Nanobody variants against a DUF5615 protein

The target was a bacterial DUF5615 domain-containing protein.

Target sequence: MPPKLHLNEHLSPRLAGQLRQYGFDVTSTVEMNMIAVADDEQFAFAVSEQRAIVTINFSDFVALHQGYLADGQGHWGIILSTEESTATLRRRLLRLLNTLSGDNLKNQIRWLNEFK

Starting nanobody, numbered sequentially along the chain: EVQLVESGGGLVQPGGSLRLSCAASGFTFSSHSMYWVRQAPGKGLEWVATISRSGSKTDYVDSVKGRFTISRDNAKKSLYLQMNSLRAEDTAVYYCARGTGKFFFIGGRVIADYYRGQGTLVTVSS

This is the structural model for those sequences.
Amino acid sequence: MPPKLHLNEHLSPRLAGQLRQYGFDVTSTVEMNMIAVADDEQFAFAVSEQRAIVTINFSDFVALHQGYLADGQGHWGIILSTEESTATLRRRLLRLLNTLSGDNLKNQIRWLNEFK
Amino acid sequence: EVQLVESGGGLVQPGGSLRLSCAASGFTFSSHSMYWVRQAPGKGLEWVATISRSGSKTDYVDSVKGRFTISRDNAKKSLYLQMNSLRAEDTAVYYCARGTGKFFFIGGRVIADYYRGQGTLVTVSS
Repeated sequence: MPPKLHLNEHLSPRLAGQLRQYGFDVTSTVEMNMIAVADDEQFAFAVSEQRAIVTINFSDFVALHQGYLADGQGHWGIILSTEESTATLRRRLLRLLNTLSGDNLKNQIRWLNEFK
Repeated sequence: EVQLVESGGGLVQPGGSLRLSCAASGFTFSSHSMYWVRQAPGKGLEWVATISRSGSKTDYVDSVKGRFTISRDNAKKSLYLQMNSLRAEDTAVYYCARGTGKFFFIGGRVIADYYRGQGTLVTVSS
């Protein structure tokens, strides 16, 4: 099963729609009007939905990863990216989605540039 | 049990200032982002401000930017809202809030569920 994704607020909602057109399960902070929701609660939402979160804000999510594992809590993955065009993000995310399962991402941090 | 107790509300003239306080207990305060939300008479709940766990990141609804400042003191388990240049439209019950970790799906939107206290009334009237 390919991973389920949640795109945080710095990623275009158009990207989420494009990934869904390829048949993948993707939600977006922007599409769901969650911009007022803090990063730790966006992550909690993603975990509750069994989704990996995609973000460019690595420091906050690295800290959340470390806290979750220290507390014995699991998560469904964090995918970190640099700022890139929507087209570049789409290409790399499609490669990731076609390569990894949700289980491959469980409790891990992965850099999207692995899928150039 | 999560407990949040707001204080500092009152009657103030337009252009005035108030500082709201919230005492938190029953959870590890420093491990949670915190919110101020408000409810004007006859209206729904409106998000006002967010502060990250460390206090390093804040965000505000556009109508209060530049006038309100959210802050926290993790050692005292306290959340604050400094409100300056108050306007009549700021009249509301103000609630200190923490996410429950649960979310509701309404019309394709996600709405966080909150723990909140009983609130403190701010009335801005000339």

All structures and changes in binding described here were predicted by computer, and none was measured.

The first mutant changed the nanobody's Ser33 to Tyr in CDR1 and Val110 to Ala in CDR3. The starting design could not be placed reliably on the target, so neither old residue had assignable contacts. The pair ranked worse, and its placement was too uncertain to show why.

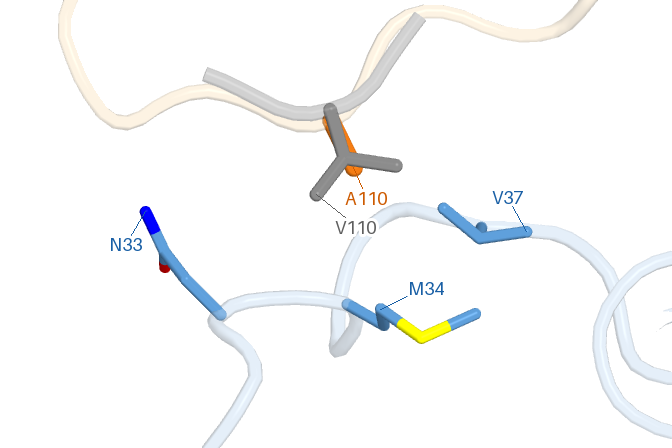
Val110 to Ala near target Asn33, Met34 and Val37, with the old binder laid onto the new pose, the old side chain gray, the new one orange and target residues blue. The close-ups each come from a single predicted structure, whose polar contacts are dashed; the description keeps to bonds found in a majority of the models.

Ser33 to Asn was then combined with Phe105 to Arg in CDR3, again on the starting design. This also ranked worse. No trustworthy binding mode emerged, and the two edits could not be judged separately.

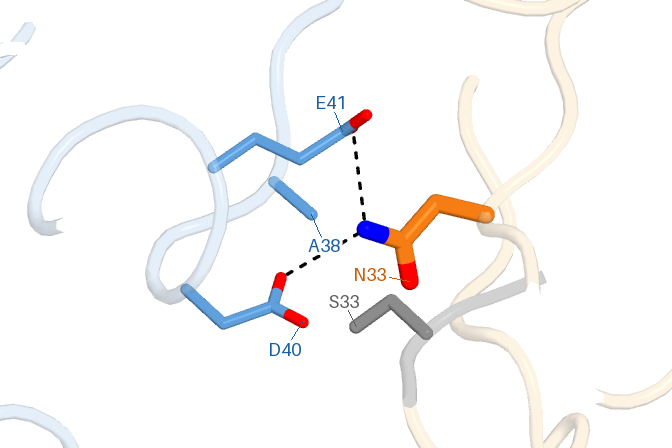
Ser33 to Asn, with target Ala38, Asp40 and Glu41.

Gly99 to Ser altered a CDR3 residue whose contacts were likewise undefined. The edit was expected to hurt. The complex remained uncertain and offered no explanation, and the starting design stayed as the parent sequence.

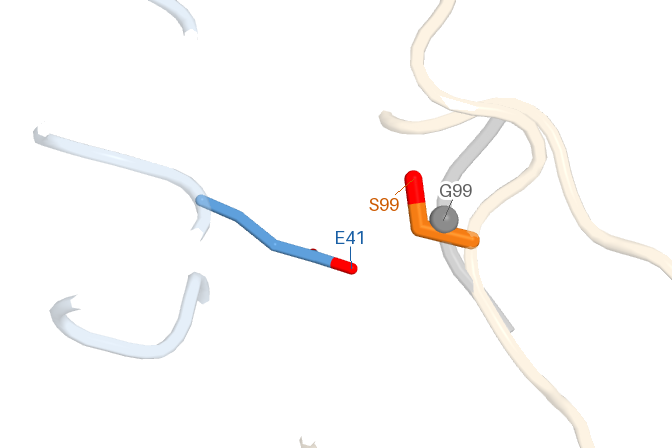
Gly99 to Ser beside target Glu41.

Phe105 to Lys, made alone, replaced a CDR3 ring with no established partner. It ranked better and became the parent sequence. The nanobody now took up a well-defined position, with Lys105 lying against target Phe45 and forming a salt bridge to target Glu49. Lysine probably suited this spot because its methylenes could cover the ring while its amine reached the carboxylate. Arginine has similar chemistry, so its earlier poor showing may have reflected the accompanying Asn33.

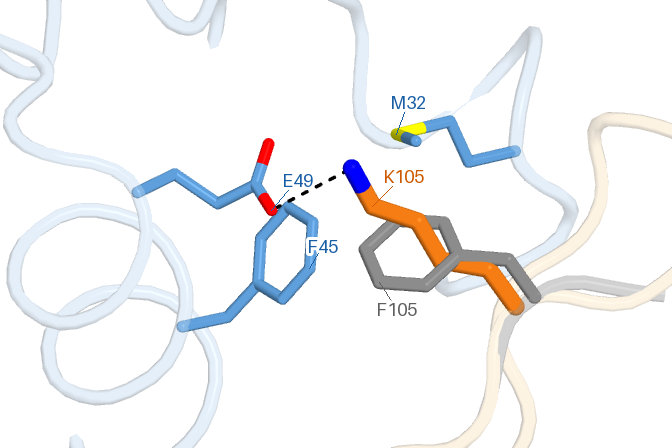
Phe105 to Lys among target Met32, Phe45 and Glu49.

The next mutant carried Tyr35 to Arg in CDR1 and Phe103 to Tyr in CDR3. Tyr35 had hydrogen-bonded to the target's Ala38 backbone and to Glu41, which it also leaned against, while Phe103 had touched target Met34, Glu41, Ala44 and Phe45. Together the edits ranked worse. Arg35 formed a salt bridge with Glu41, and Tyr103 bonded to that residue's backbone but left Met34. In CDR2, Arg53 gained interactions with target Asp60, whereas Thr50 lost target Ala36 and Ala38, and Lys57 lost target Asp39. The new polar contacts seemed to come at the cost of a shifted interface.

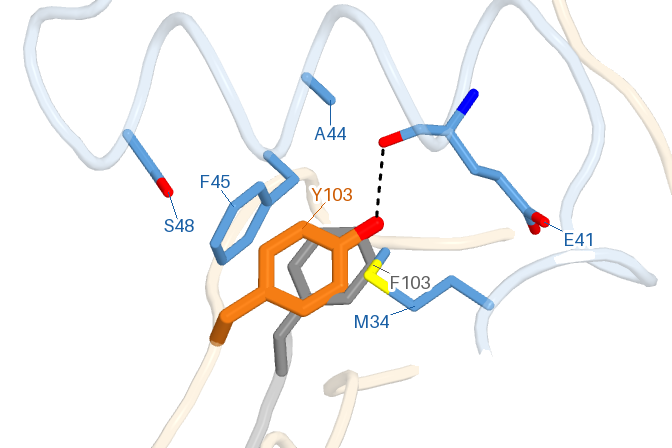
Phe103 to Tyr, with target Met34, Glu41, Ala44, Phe45 and Ser48.

Ala112 to Leu lengthened a CDR3 side chain that had made no consistent contact with the target. This was expected to help, and it was carried forward. Leu112 rested against target Glu41, presumably filling space that a methyl group could not reach.

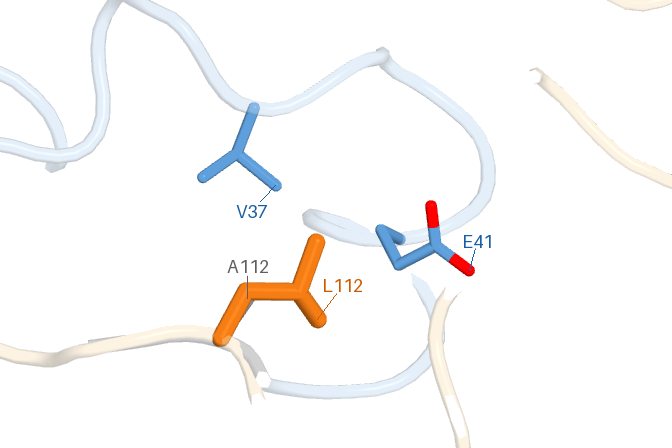
Ala112 to Leu near target Val37 and Glu41.

Tyr35 to Thr came with Gly108 to Ile in CDR3. The tyrosine had engaged the target's Ala38 backbone and Glu41, and the glycine had only grazed target Glu31 and Met32. This mutant ranked far worse and no longer had a reliable position on the target. Threonine was probably too short to replace the tyrosine's hydrogen bonds, although a branched residue in place of glycine could also have disturbed CDR3.

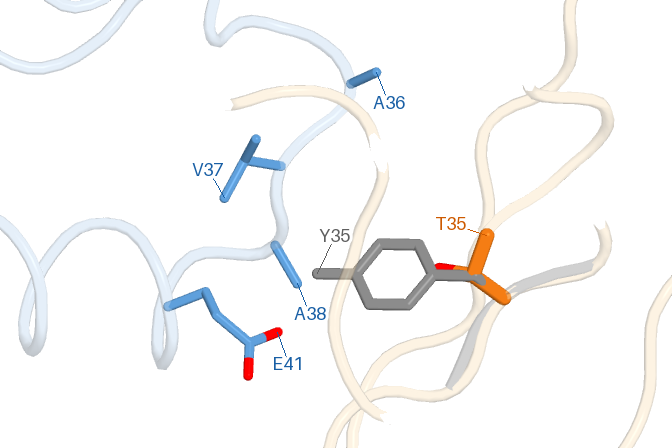
Tyr35 to Thr, with the variant laid onto the earlier design's pose beside target Ala36, Val37, Ala38 and Glu41.

In the parent sequence, Gly99 just brushed target Glu41. Changing Gly99 to Pro gave a mutant that ranked better, and the proline was kept. Its ring sat against Glu41, and the binder's Leu112 now reached target Val37, though binder Thr50 and Phe103 lost their packing against target Ala38 and Glu41, respectively. Proline may have both added contact and stiffened the base of CDR3 in a way the earlier serine could not.

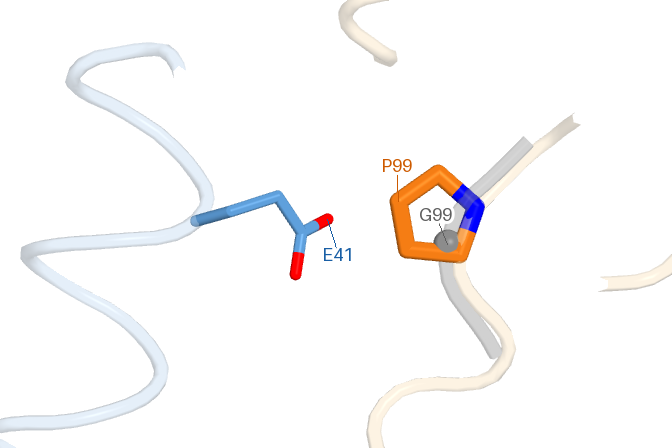
Gly99 to Pro beside target Glu41.

Two CDR3 edits followed, Arg109 to Leu and Leu112 to Arg. Arg109 had lain against target Asn33, and Leu112 against target Val37 and Glu41. The exchange was expected to hurt. Leu109 contacted target Met32 instead, while Arg112 kept the old partners and added contact with target Met34, a hydrogen bond to the target's Ile35 backbone and a salt bridge to Glu41. Binder Tyr35 and Phe103 also regained contacts with Glu41. These gains did not explain the result, though the cost of partly burying an arginine may have offset them.

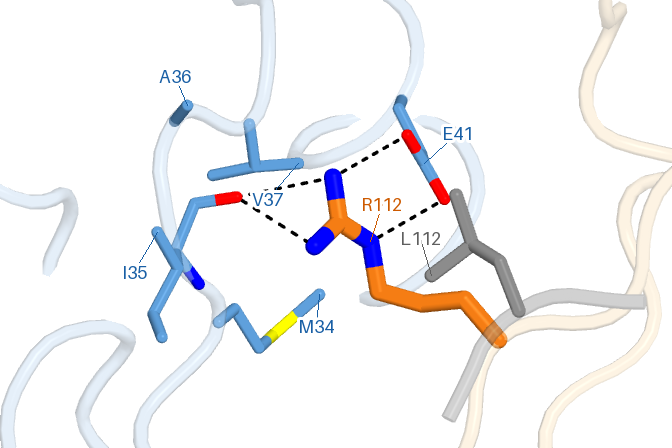
Leu112 to Arg, with target Met34, Ile35, Ala36, Val37 and Glu41.

Arg53 to Lys preserved the charge of a CDR2 residue that lay across target Asp40 and Leu64. The lysine version ranked worse. It made no persistent contact with the target, suggesting that arginine's reach and flat guanidinium group mattered more here than charge alone.

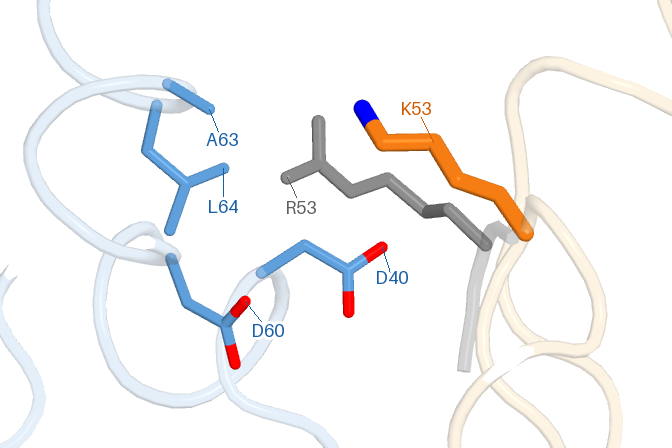
Arg53 to Lys near target Asp40, Asp60, Ala63 and Leu64.

Lys105 to Arg was paired with Arg109 to Phe. Lys105 had been salt-bridged to target Glu49, and Arg109 had rested on target Asn33. The combination ranked better, so both edits entered the parent sequence. Arg105 maintained the salt bridge, despite approaching the like-charged target Arg51, and Phe109 covered target Met32 as well as Asn33. An aromatic ring against methionine was a plausible source of the gain, but neither edit was tested alone.

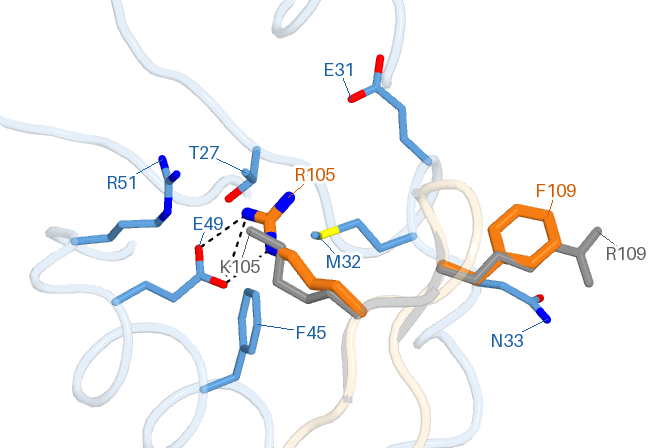
Lys105 to Arg and Arg109 to Phe, with target residues including Met32, Asn33, Phe45, Glu49 and Arg51.

Tyr35 to Met replaced the CDR1 side chain that hydrogen-bonded to the backbone of target Ala38. It was expected to hurt severely, and the complex could no longer be modelled with confidence. As a single edit, this was the clearest evidence for the tyrosine's importance. Its rigid ring probably held the hydroxyl against the target backbone, a geometry that methionine, threonine and arginine would all struggle to reproduce.

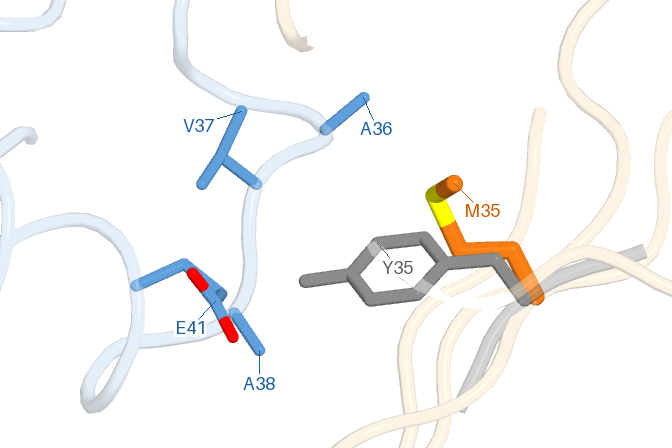
Tyr35 to Met, with target Ala36, Val37, Ala38 and Glu41.

Another mutant joined His32 to Arg in CDR1 with Phe109 to Trp. His32 had made only glancing contact with target Asp40, while Phe109 had covered target Met32 and Asn33. The ranking was essentially unchanged, and neither edit was kept. Arg32 formed a salt bridge to target Glu41, and Trp109 had the same partners as phenylalanine. Either both edits mattered little or their effects cancelled.

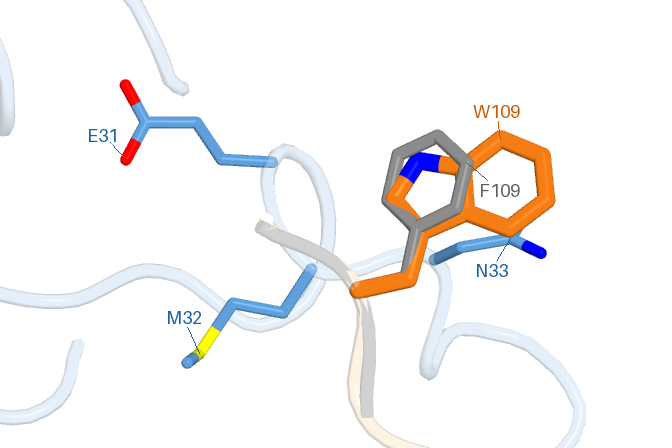
Phe109 to Trp beside target Glu31, Met32 and Asn33.

Gly108 to Tyr put a large ring where CDR3 had skimmed target Glu31 and Met32. This ranked worse. The tyrosine engaged those residues no more closely than glycine had, so the contacts gave no reason for the drop. The loop may have needed glycine's backbone freedom, which would also fit the mutant containing Ile108.

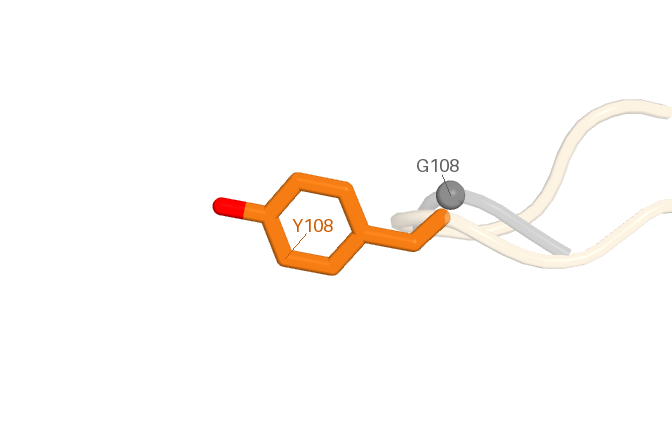
Gly108 to Tyr, with no target residue near enough to be drawn.

Ser31 to Ala removed a CDR1 hydroxyl at the fringe of target Asp40. It was expected neither to help nor to hurt, and serine was retained. Alanine made the same marginal contact, suggesting that the hydroxyl contributed little.

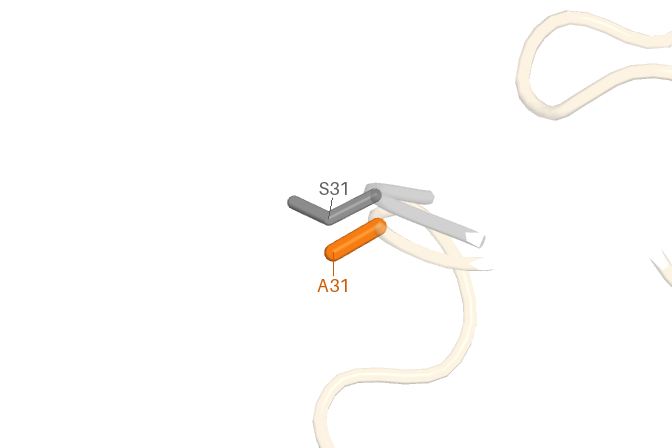
Ser31 to Ala, with no target residue within drawing range.

Phe109 to Tyr added a hydroxyl to the ring lying on target Met32 and Asn33. The mutant ranked about level with the parent sequence and was not taken forward. Tyr109 covered the same residues, as tryptophan had, so an aromatic face seemed to matter more than which ring supplied it.

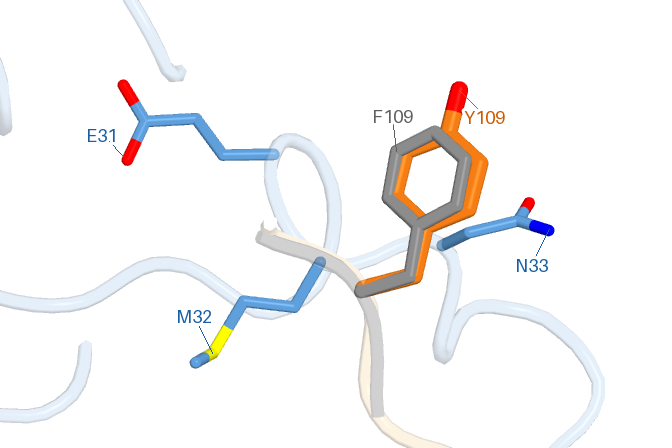
Phe109 to Tyr beside target Glu31, Met32 and Asn33.

His32 to Tyr was tested with Leu112 to Pro. The histidine had lightly touched target Asp40, and the leucine had spanned target Val37 and Glu41. These edits were expected to hurt. Tyr32 remained peripheral, while Pro112 kept Val37 but lost Glu41. Reduced packing or a constrained CDR3 backbone could have been responsible, though a cost from Tyr32 could not be excluded.

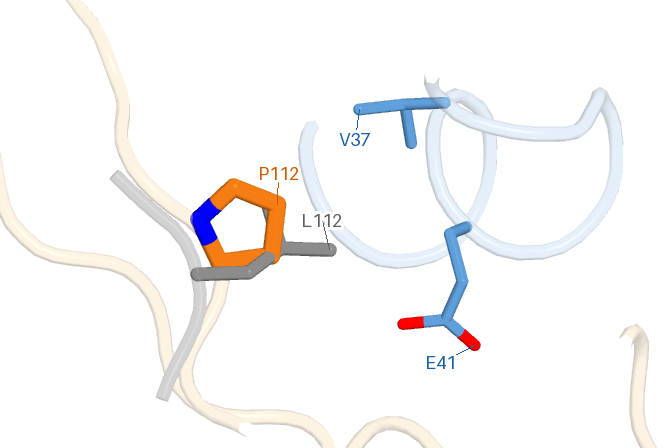
Leu112 to Pro near target Val37 and Glu41.

Pro99 to Ser replaced the ring that sat against target Glu41. Serine ranked worse. It still contacted Glu41, but binder Ser33 lost its backbone hydrogen bond to target Asp40, and binder Arg53 came away from target Asp40 and Leu64. These losses in CDR1 and CDR2 suggested that proline helped set how the whole nanobody sat on the target.

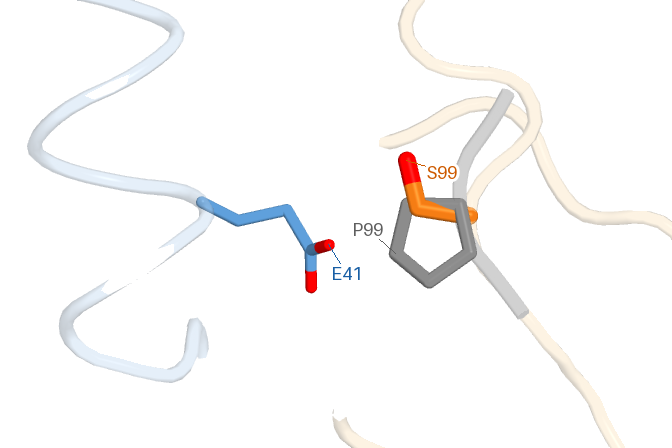
Pro99 to Ser beside target Glu41.

The best design overall carried Gly99 to Pro, Phe105 to Arg, Arg109 to Phe and Ala112 to Leu. It ranked far better than the start and had a confidently predicted interface.

Final sequence: EVQLVESGGGLVQPGGSLRLSCAASGFTFSSHSMYWVRQAPGKGLEWVATISRSGSKTDYVDSVKGRFTISRDNAKKSLYLQMNSLRAEDTAVYYCARPTGKFFRIGGFVILDYYRGQGTLVTVSS

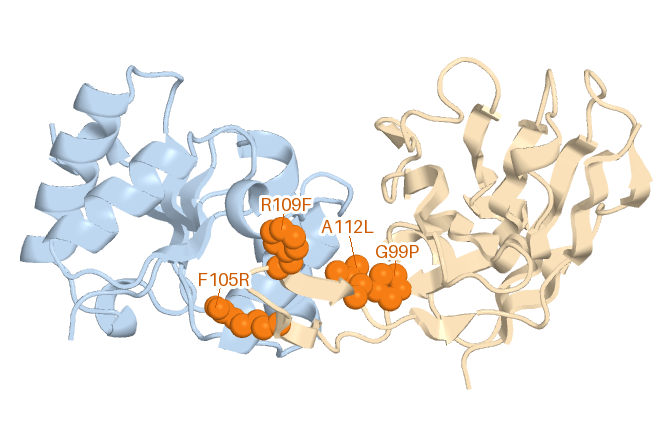
The whole final complex, with the target pale blue, the binder pale orange and side chains that differ from the start as orange spheres.

Along the target's stretch from Ala36 to Asp40, the predictions favored well-placed hydrogen bonds. Binder Tyr35 bonded to the Ala38 backbone, and every mutant that replaced it ranked worse. Binder Ser33 bonded to Asp40 through both backbone and side chain, Thr50 bonded to the target's Ala36 backbone, and framework Trp47 covered that same alanine. Long basic side chains in CDR2 met this acidic surface, with Lys57 bridging target Asp39 and Asp60, and Arg53, preferred over lysine, lying on target Asp40 and Leu64.

In CDR3, the predictions favored mostly nonpolar packing, with Pro99 against target Glu41, Leu112 across target Val37 and Glu41, Phe103 on target Ala44 and Phe45, and an aromatic residue at 109 over target Met32 and Asn33. Binder Val110 nestled among target Met32, Met34 and Phe45 and paired its backbone with that of Met32. A basic side chain at binder position 105 complemented target Glu49.

The predictions argued against replacing the binder's Tyr35, putting serine at 99 or adding bulk at Gly108. Extra salt bridges to target Glu41 were also unrewarding, since mutants with arginine at binder position 32, 35 or 112, each alongside another edit, all formed one and none ranked better.